User: The target is a TetR family transcriptional regulator from Burkholderiaceae.

Target sequence: MARWEADARRRLTEAALELFTRQGFAATTTAEIAAAAGLTQRTFFRYFKDKQEVLFGSATVFRERLEQCVVEAPTALSPISAARVALIALSREIEPGRDRLSSRERIIASSPELQEREAAKVRDLSSALSGALTRRGTACSDAELIAQTMLCLFGVAYRQWLKAASKQTLEALFAVNVDDLRQMLNEDVI

Starting binder: MSKELKKKYERALIRYEIAKSLLEILNENGSEGNKEAKELIEEALDKIEDYIYILKKEIKEEQ

Predicted starting complex, target first:
Amino acid sequence: MARWEADARRRLTEAALELFTRQGFAATTTAEIAAAAGLTQRTFFRYFKDKQEVLFGSATVFRERLEQCVVEAPTALSPISAARVALIALSREIEPGRDRLSSRERIIASSPELQEREAAKVRDLSSALSGALTRRGTACSDAELIAQTMLCLFGVAYRQWLKAASKQTLEALFAVNVDDLRQMLNEDVI
Amino acid sequence: MSKELKKKYERALIRYEIAKSLLEILNENGSEGNKEAKELIEEALDKIEDYIYILKKEIKEEQ
């Protein structure tokens, strides 16, 4: 992606998130977003099909990256370890975006329509992780359970990470939650 | 002391959230092979709930 294109997309995203936060998602128009970014509405539509795509337009890239990380994981790893390594890699990639993701989370929380789409995104991630594990040789039912379990642990860590008081990285929080699961299954809960 | 108790309480709540979510996942998948895992998670939930109750009581006594 050319540098000026990355700048334009970033400016549009930042302007949109600010407007969504200040005046609400429904009340914000694409014309307002473009103007606030110092760009045209035509430029907005070059990067985003509509204003929802500011929040969800990277979902396909995110899903494909997760799949790639699972496929690239060392072949000797167990299915759980392959999923863990992939989610660690993903956590490192999204770490720099914490402030933007925190704003995104608050905006989604304010709208049932956006919450429904976020839930669908999470289900798509679970299917993608399960599919990647199946391609590595894991039985379908095991892959589904592992994917749902690991994404549950990741999701809890993600919500912890987005809270303002937390100083820990997403990777560190995810590692703690994985260890908690191990302790629960070994009857060492407390 | 109160700060330490609050940290223990918050971590116990996180473990509760994880255990409850995992039990829901295991119930929805309906596999006979999940029975042992469900029993372990249910036992963990019981222990976590008891621990949370104790921590709540101790936090109240310090306030």
């Amino acid at each position: 992606m050319a540098r000026w294109e990355a700048d334009a997309r970033r400016r549009l995203t930042e302007a949109a998130l600010e407007l969504f936060t200040r005046q609400g998602f429904a009340a914000t128009t694409t014309a307002e977003i473009a103007a606030a970014a110092g760009l045209t509405q035509r430029t907005f539509f070059r990067y985003f099909k509509d204003k929802q795509e500011v929040l969800f337009g990277s979902a396909t890239v995110f899903r494909e990256r997760l799949e790639q990380c699972v496929v690239e994981a060392p072949t000797a790893l167990s299915p759980i370890s392959a999923a863990r390594v992939a989610l660690i890699a993903l956590s490192r990639e999204i770490e720099p975006g914490r402030d933007r993701l925190s704003s995104r989370e608050r905006i989604i929380a304010s709208s049932p329509e956006l919450q429904e789409r976020e839930a669908a995104k999470v289900r798509d991630l679970s299917s993608a992780l399960s599919g990647a594990l199946t391609r590595r040789g894991t039985a379908c039912s095991d892959a589904e359970l592992i994917a749902q379990t690991m994404l549950c642990l990741f999701g809890v860590a993600y919500r912890q990470w987005l809270k303002a008081a937390s100083k820990q990285t997403l990777e560190a929080l995810f590692a703690v939650n994985v260890d908690d699961l191990r302790q629960m299954l070994n009857e060492d809960v407390i | 002391m109160s700060k330490e108790l609050k940290k223990k309480y918050e971590r116990a709540l996180i473990r509760y959230e994880i255990a409850k979510s995992l039990l829901e996942i295991l119930n929805e998948n309906g596999s006979e092979g999940n029975k042992e895992a469900k029993e372990l998670i249910e036992e963990a939930l019981d222990k976590i709930e008891d621990y949370i109750y104790i921590l709540k009581k101790e936090i109240k006594e310090e306030q």

Reply: However plausible, all structures and binding effects here are computed, not measured.

User: The first mutant combines Arg15Leu and Ile25Val in binder helix 1 with Leu40Lys and Tyr51Glu in helix 2. On the target, Arg15 salt-bridges Asp180, touches Met184 and hydrogen-bonds to Gln183 and the Val189 backbone; Ile25 meets Gln148 and Cys152, Leu40 meets Leu185 and Glu187, and Tyr51 meets Ile190. Verdict?

Reply: Predicted detrimental. No reliable pose emerges, and no single mutation can be blamed.

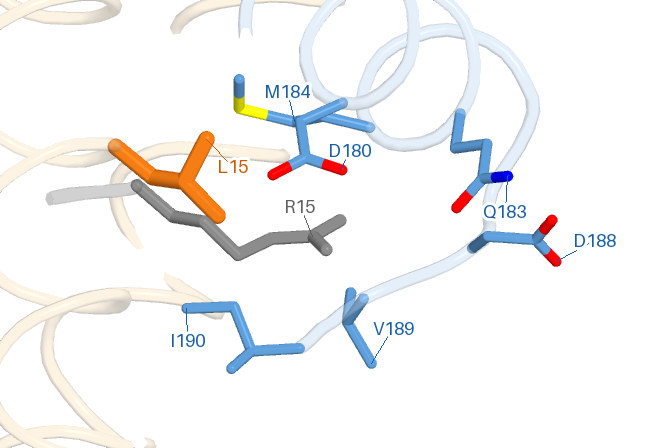
Arg15Leu near target Asp180 and Met184, with the old side chain gray, the new orange and target residues blue. The close-ups each come from a single predicted structure, whose polar contacts are dashed; the discussion ignores those that don't recur across predictions.

User: Is Arg11Lys with Ile25Val tolerated without loss of affinity? Arg11 salt-bridges target Asp180, and Ile25 rests against target Gln148 and Cys152.

Reply: No, predicted affinity falls sharply, leaving placement uncertain. Either shorter side chain may fail to reach its partners.

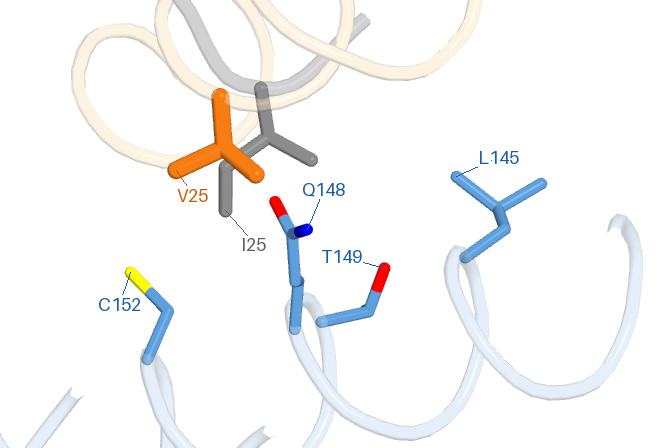
Ile25Val near target Gln148 and Cys152.

User: Binder loop residue Asn29 hydrogen-bonds to target Gln148. What does Asn29His do to the strength of the complex?

Reply: It is predicted to weaken it in this background. Without a dependable pose, the cause is unclear.

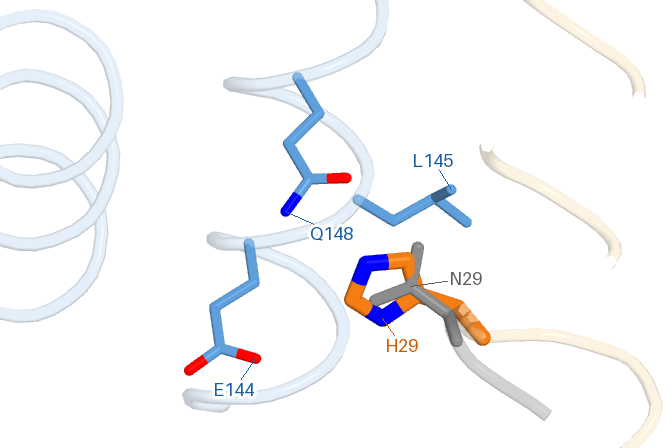
Asn29His near target Glu144, Leu145 and Gln148.

User: Verdict on Lys7Glu with Asn27Glu, at helix 1 positions lacking lasting target contacts?

Reply: Predicted neutral. Neither glutamate engages the target, which probably explains it, and neither is kept.

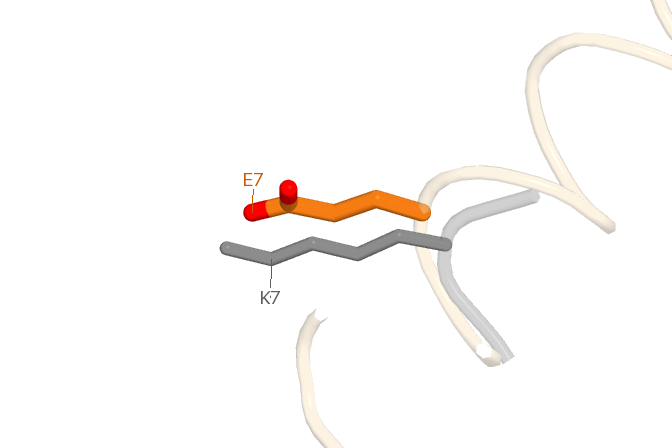
Lys7Glu, with no target residue nearby.

User: Is Arg15Ile tolerated, given the arginine's contacts with target Asp180, Gln183, Met184 and Val189?

Reply: No, modelled affinity drops, and the pose becomes doubtful. A hydrocarbon side chain probably suits acidic Asp180 poorly.

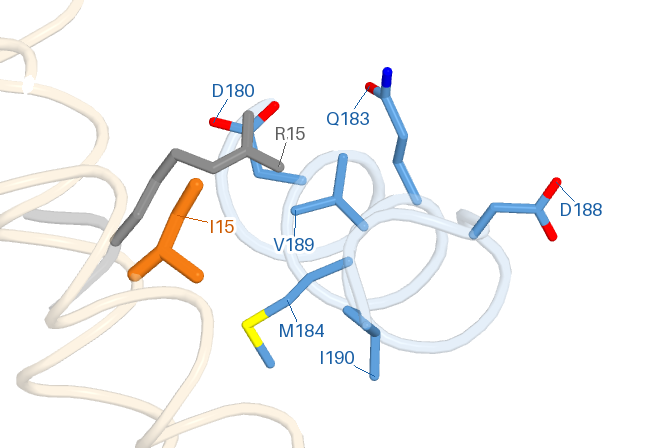
Arg15Ile near target Asp180, Gln183 and Met184.

User: Asp46, in binder helix 2, has no consistent target partner. What does Asp46Ala do to the complex?

Reply: Nothing notable is predicted, and it is not kept. The alanine also lacks a partner, though binder Ala19 and Ile25 lose touch with target Met184 and Cys152, respectively.

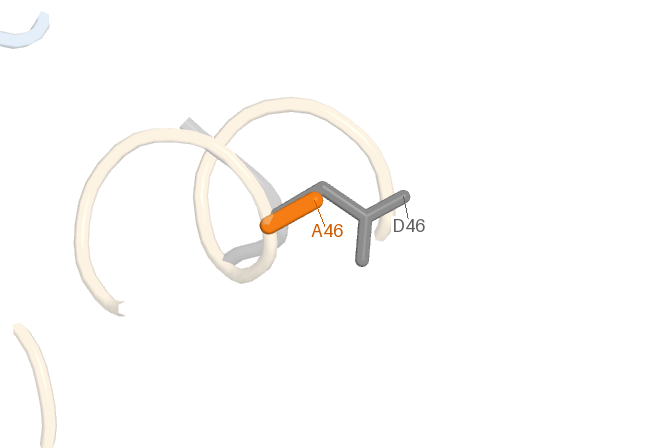
Asp46Ala, with no target residue nearby.

User: Verdict on Arg11Lys, Ile14Leu, Ile41Val and Glu43Asp? On the target, Arg11 pairs with Asp180, Ile14 touches Gln160, Ile41 grazes Met184 and Leu185, and Glu43 lies near Glu187.

Reply: Predicted detrimental, with no convincing pose. Both mutants carrying Arg11Lys fare badly, which casts suspicion on it without isolating it.

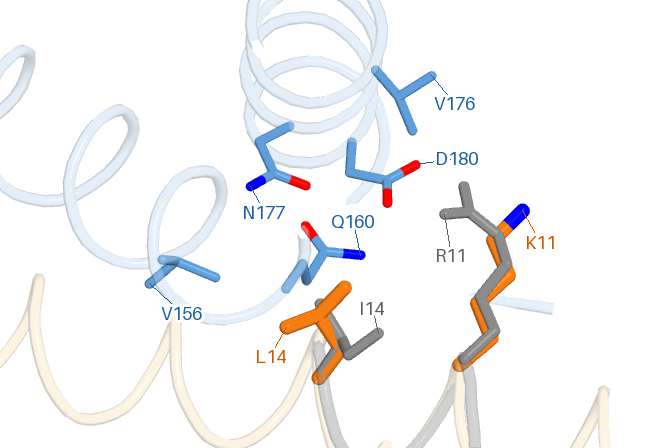
Ile14Leu and Arg11Lys near target Gln160 and Asp180.

User: Are Arg15Gly, Ala19Phe, Asn34Gln and Tyr51Leu tolerated together? On the target, Arg15 engages Asp180 and its neighbours, Ala19 touches Met184, Asn34 brushes Leu145, and Tyr51 meets Ile190.

Reply: No, computed affinity falls, and placement is unresolved. Glycine removes a positive charge and phenylalanine may crowd Met184, but their effects cannot be separated.

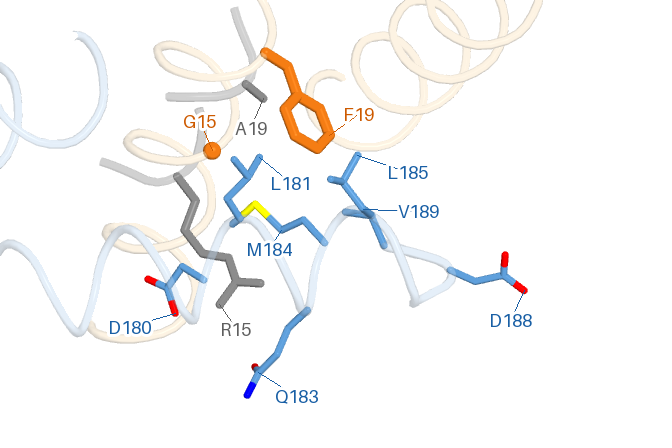
Arg15Gly and Ala19Phe near target Asp180 and Met184.

User: What do Leu40Val and Ile41Val do to binding strength? Leu40 contacts target Leu185 and Glu187, while Ile41 skims target Met184 and Leu185.

Reply: Nothing notable in the prediction, so the parent sequence stays. Val40 retains Leu185 and Val41 grazes it, while binder Arg15 and Ala19 lose target Met184. Smaller hydrophobic residues seem acceptable here.

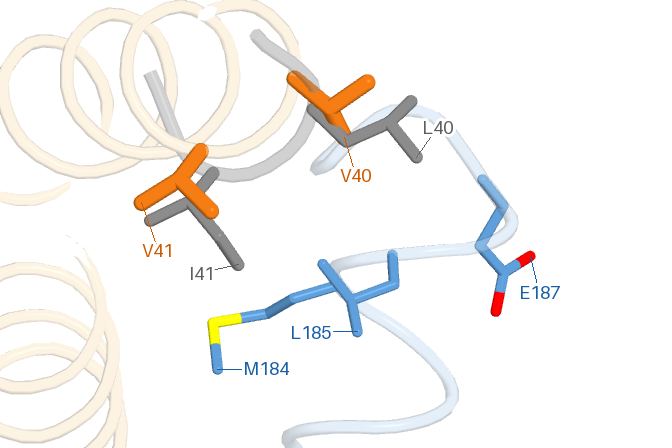
Leu40Val and Ile41Val near target Met184, Leu185 and Glu187.

User: Verdict on Glu43Lys, replacing a helix 2 glutamate close to target Glu187?

Reply: Predicted beneficial, and it joins the parent sequence. Lys43 only brushes Glu187, so relief of charge repulsion is the likely reason. Binder Ile41 now settles against target Met184 and Leu185, although binder Arg15 loses Met184.

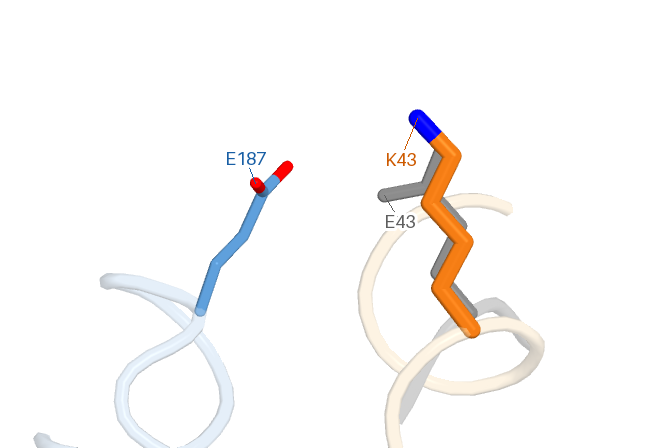
Glu43Lys near target Glu187.

User: Is Arg15Lys tolerated without loss of affinity? Arg15 currently lies against target Asp180, salt-bridges it and hydrogen-bonds to target Gln183.

Reply: Yes, predicted affinity even improves, so it is kept. Lys15 still touches Asp180 but forms neither bond, so the contacts do not explain the gain. Unlike leucine, isoleucine and glycine, it preserves a positive charge, which may matter.

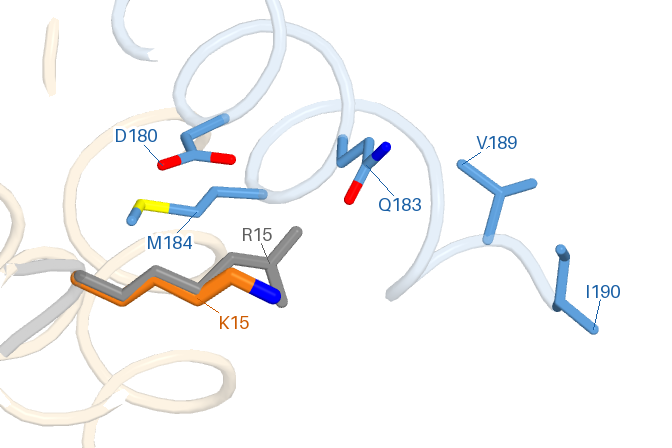
Arg15Lys near target Asp180, Gln183 and Val189.

User: What do Ile14His, Ala19Val, Asn29His and Ile41Met do to the complex? On the target, Ile14 meets Gln160, Ala19 meets Met184, Asn29 hydrogen-bonds to Gln148, and Ile41 contacts Met184 and Leu185.

Reply: They are predicted to weaken it greatly, leaving no trustworthy pose. Crowding around Met184 is one possible cause among several.

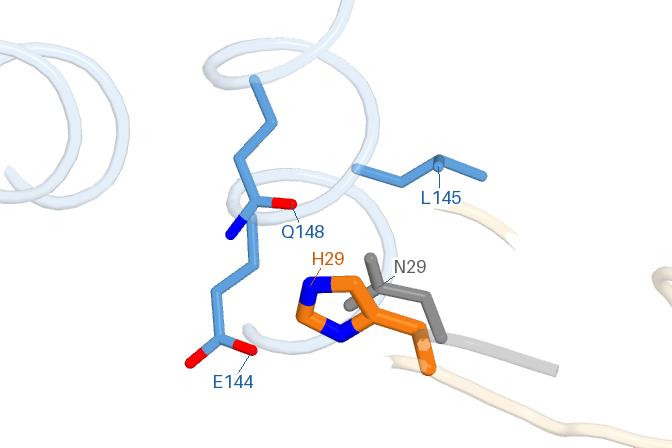
Asn29His near target Glu144, Leu145 and Gln148.

User: Verdict on Ala19Glu with Ile25Tyr? Ala19 faces target Met184, and Ile25 faces target Gln148 and Cys152.

Reply: Strongly detrimental, as modelled, with the pose uncertain. A charge against nonpolar methionine, an oversized ring at position 25, or both could be responsible.

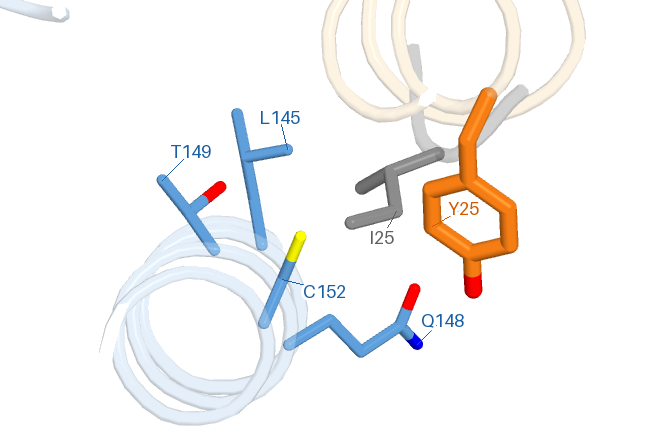
Ile25Tyr, overlaid on the parent's pose, near target Gln148 and Cys152.

User: Is Asn29His with Leu40Lys tolerated? Asn29 hydrogen-bonds to target Gln148, and Leu40 leans on target Leu185.

Reply: Yes, expected affinity even rises, and both are carried forward. His29 keeps the hydrogen bond and lies against target Glu144, Leu145 and Gln148. Lys40 still touches Leu185 and hydrogen-bonds to its backbone. Since Asn29His alone hurts the starting design, either Lys40 drives the gain or histidine depends on the changed background.

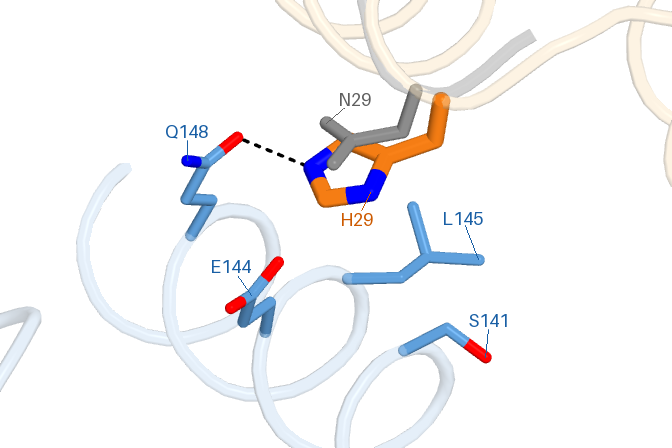
Asn29His near target Ser141, Glu144, Leu145 and Gln148.

User: Binder Ile14 touches target Val156 and Gln160. What does Ile14Val do to binding strength?

Reply: Nothing notable is predicted, so the parent sequence stands. Valine keeps Gln160 and loses Val156, suggesting the latter contact is dispensable.

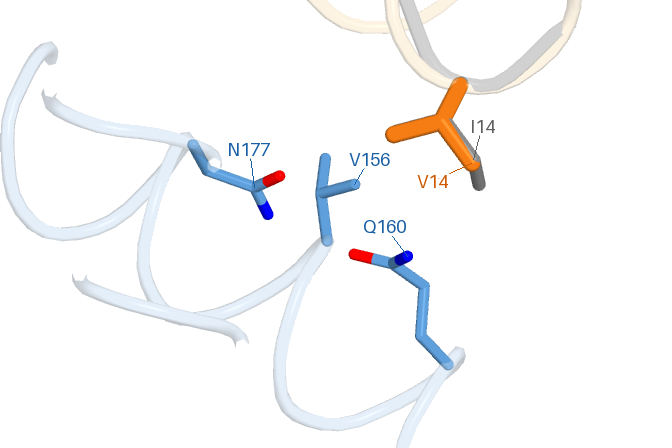
Ile14Val near target Val156 and Gln160.

User: Verdict on Arg11Asn, Glu17Arg, Ile18Thr and Ser21Leu in helix 1? On the target, Arg11 pairs with Asp180; Glu17 pairs with Arg159 and touches Val156; Ile18 nestles among Leu153, Val156, Asn177 and Met184; and Ser21 grazes Cys152.

Reply: Predicted severely detrimental, without a credible pose. Lost salt bridges, repulsion from Arg159 and polar threonine in a largely hydrophobic patch could all contribute.

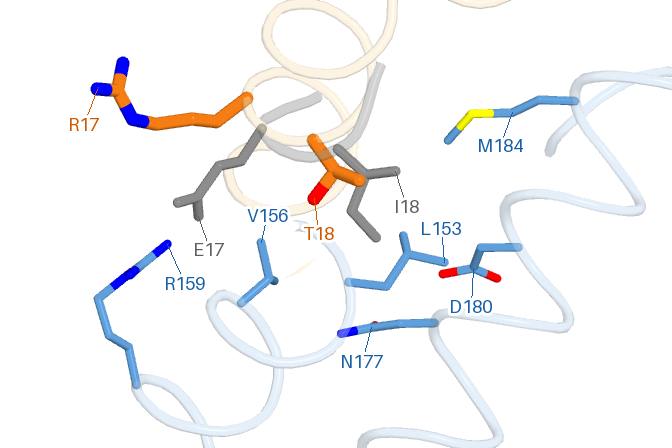
Ile18Thr and Glu17Arg near target Leu153, Val156 and Arg159.

User: Is Tyr51Ile tolerated where the binder's tyrosine rests on target Ile190?

Reply: No, predicted affinity drops steeply, and placement becomes unreliable. Hydrophobicity alone seems insufficient; the ring's breadth or reach probably matters, consistent with the losing mutants containing glutamate or leucine here.

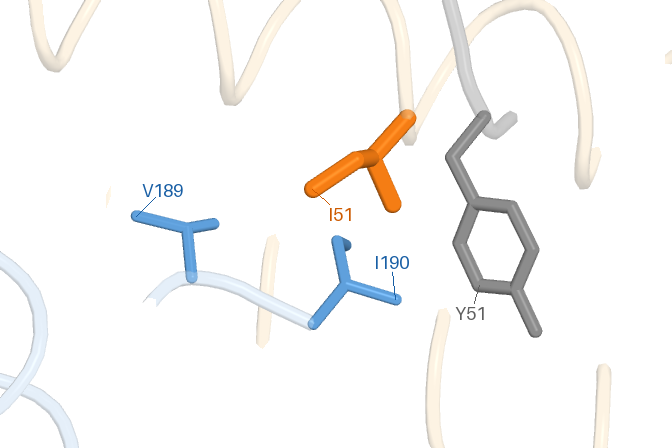
Tyr51Ile, overlaid on the parent's pose, near target Val189 and Ile190.

User: What do Ile14Val, Ser21Gly, Gly30Pro and Tyr53Ala do to the complex? Ile14 contacts target Val156 and Gln160, and Ser21 skims target Cys152. Loop residue Gly30 and helix 2 residue Tyr53 lack stable target contacts.

Reply: They are predicted to strengthen it, and all are kept. Val14 retains only Gln160, Gly21 still skims Cys152, Pro30 and Ala53 gain no partners, and binder Leu26 loses target Leu145. These contacts do not explain the gain. Proline might stiffen the loop, but only Ile14Val has a result on its own, and that is neutral.

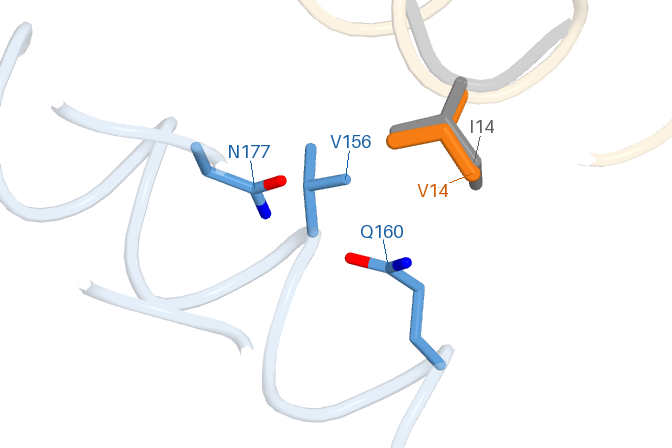
Ile14Val near target Val156, Gln160 and Asn177.

User: Which design is best overall?

Reply: That last mutant is predicted to be far better than the start, with a confidently modelled interface. It carries Ile14Val, Arg15Lys, Ser21Gly, Asn29His, Gly30Pro, Leu40Lys, Glu43Lys and Tyr53Ala.

Final binder: MSKELKKKYERALVKYEIAKGLLEILNEHPSEGNKEAKEKIEKALDKIEDYIAILKKEIKEEQ

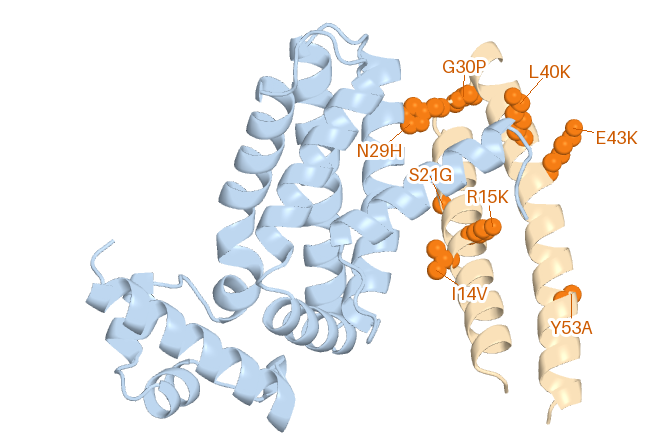
The final complex, target pale blue and binder pale orange, with side chains changed from the start as orange spheres.

User: What does this target want from a binder?

Reply: The predictions favor a hydrophobic face on helix 1: Ile18 against target Leu153, Val156 and Met184, small Ala19 against Met184, Leu22 against target Thr149 and Leu181, and Ile25 against target Gln148 and Cys152. On helix 2, nonpolar Ile41, Ala44 and Ile48 cover target Met184, Leu185 and Val189, while aromatic Tyr51 meets target Ile190.

Around that face, they favor complementary charges: binder Arg11 and Lys15 by target Asp180, binder Glu17 by target Arg159, and binder Lys43, which ultimately salt-bridges target Glu187. Binder Lys40 reaches the target backbone at Leu185, though its benefit appears only alongside His29.

They disfavor isoleucine at binder positions 15 and 51 and an acid at 43. Less certainly, because the evidence comes from combined mutations, they discourage replacing Arg11, Glu17, Ile18 or Ile25, or enlarging Ala19.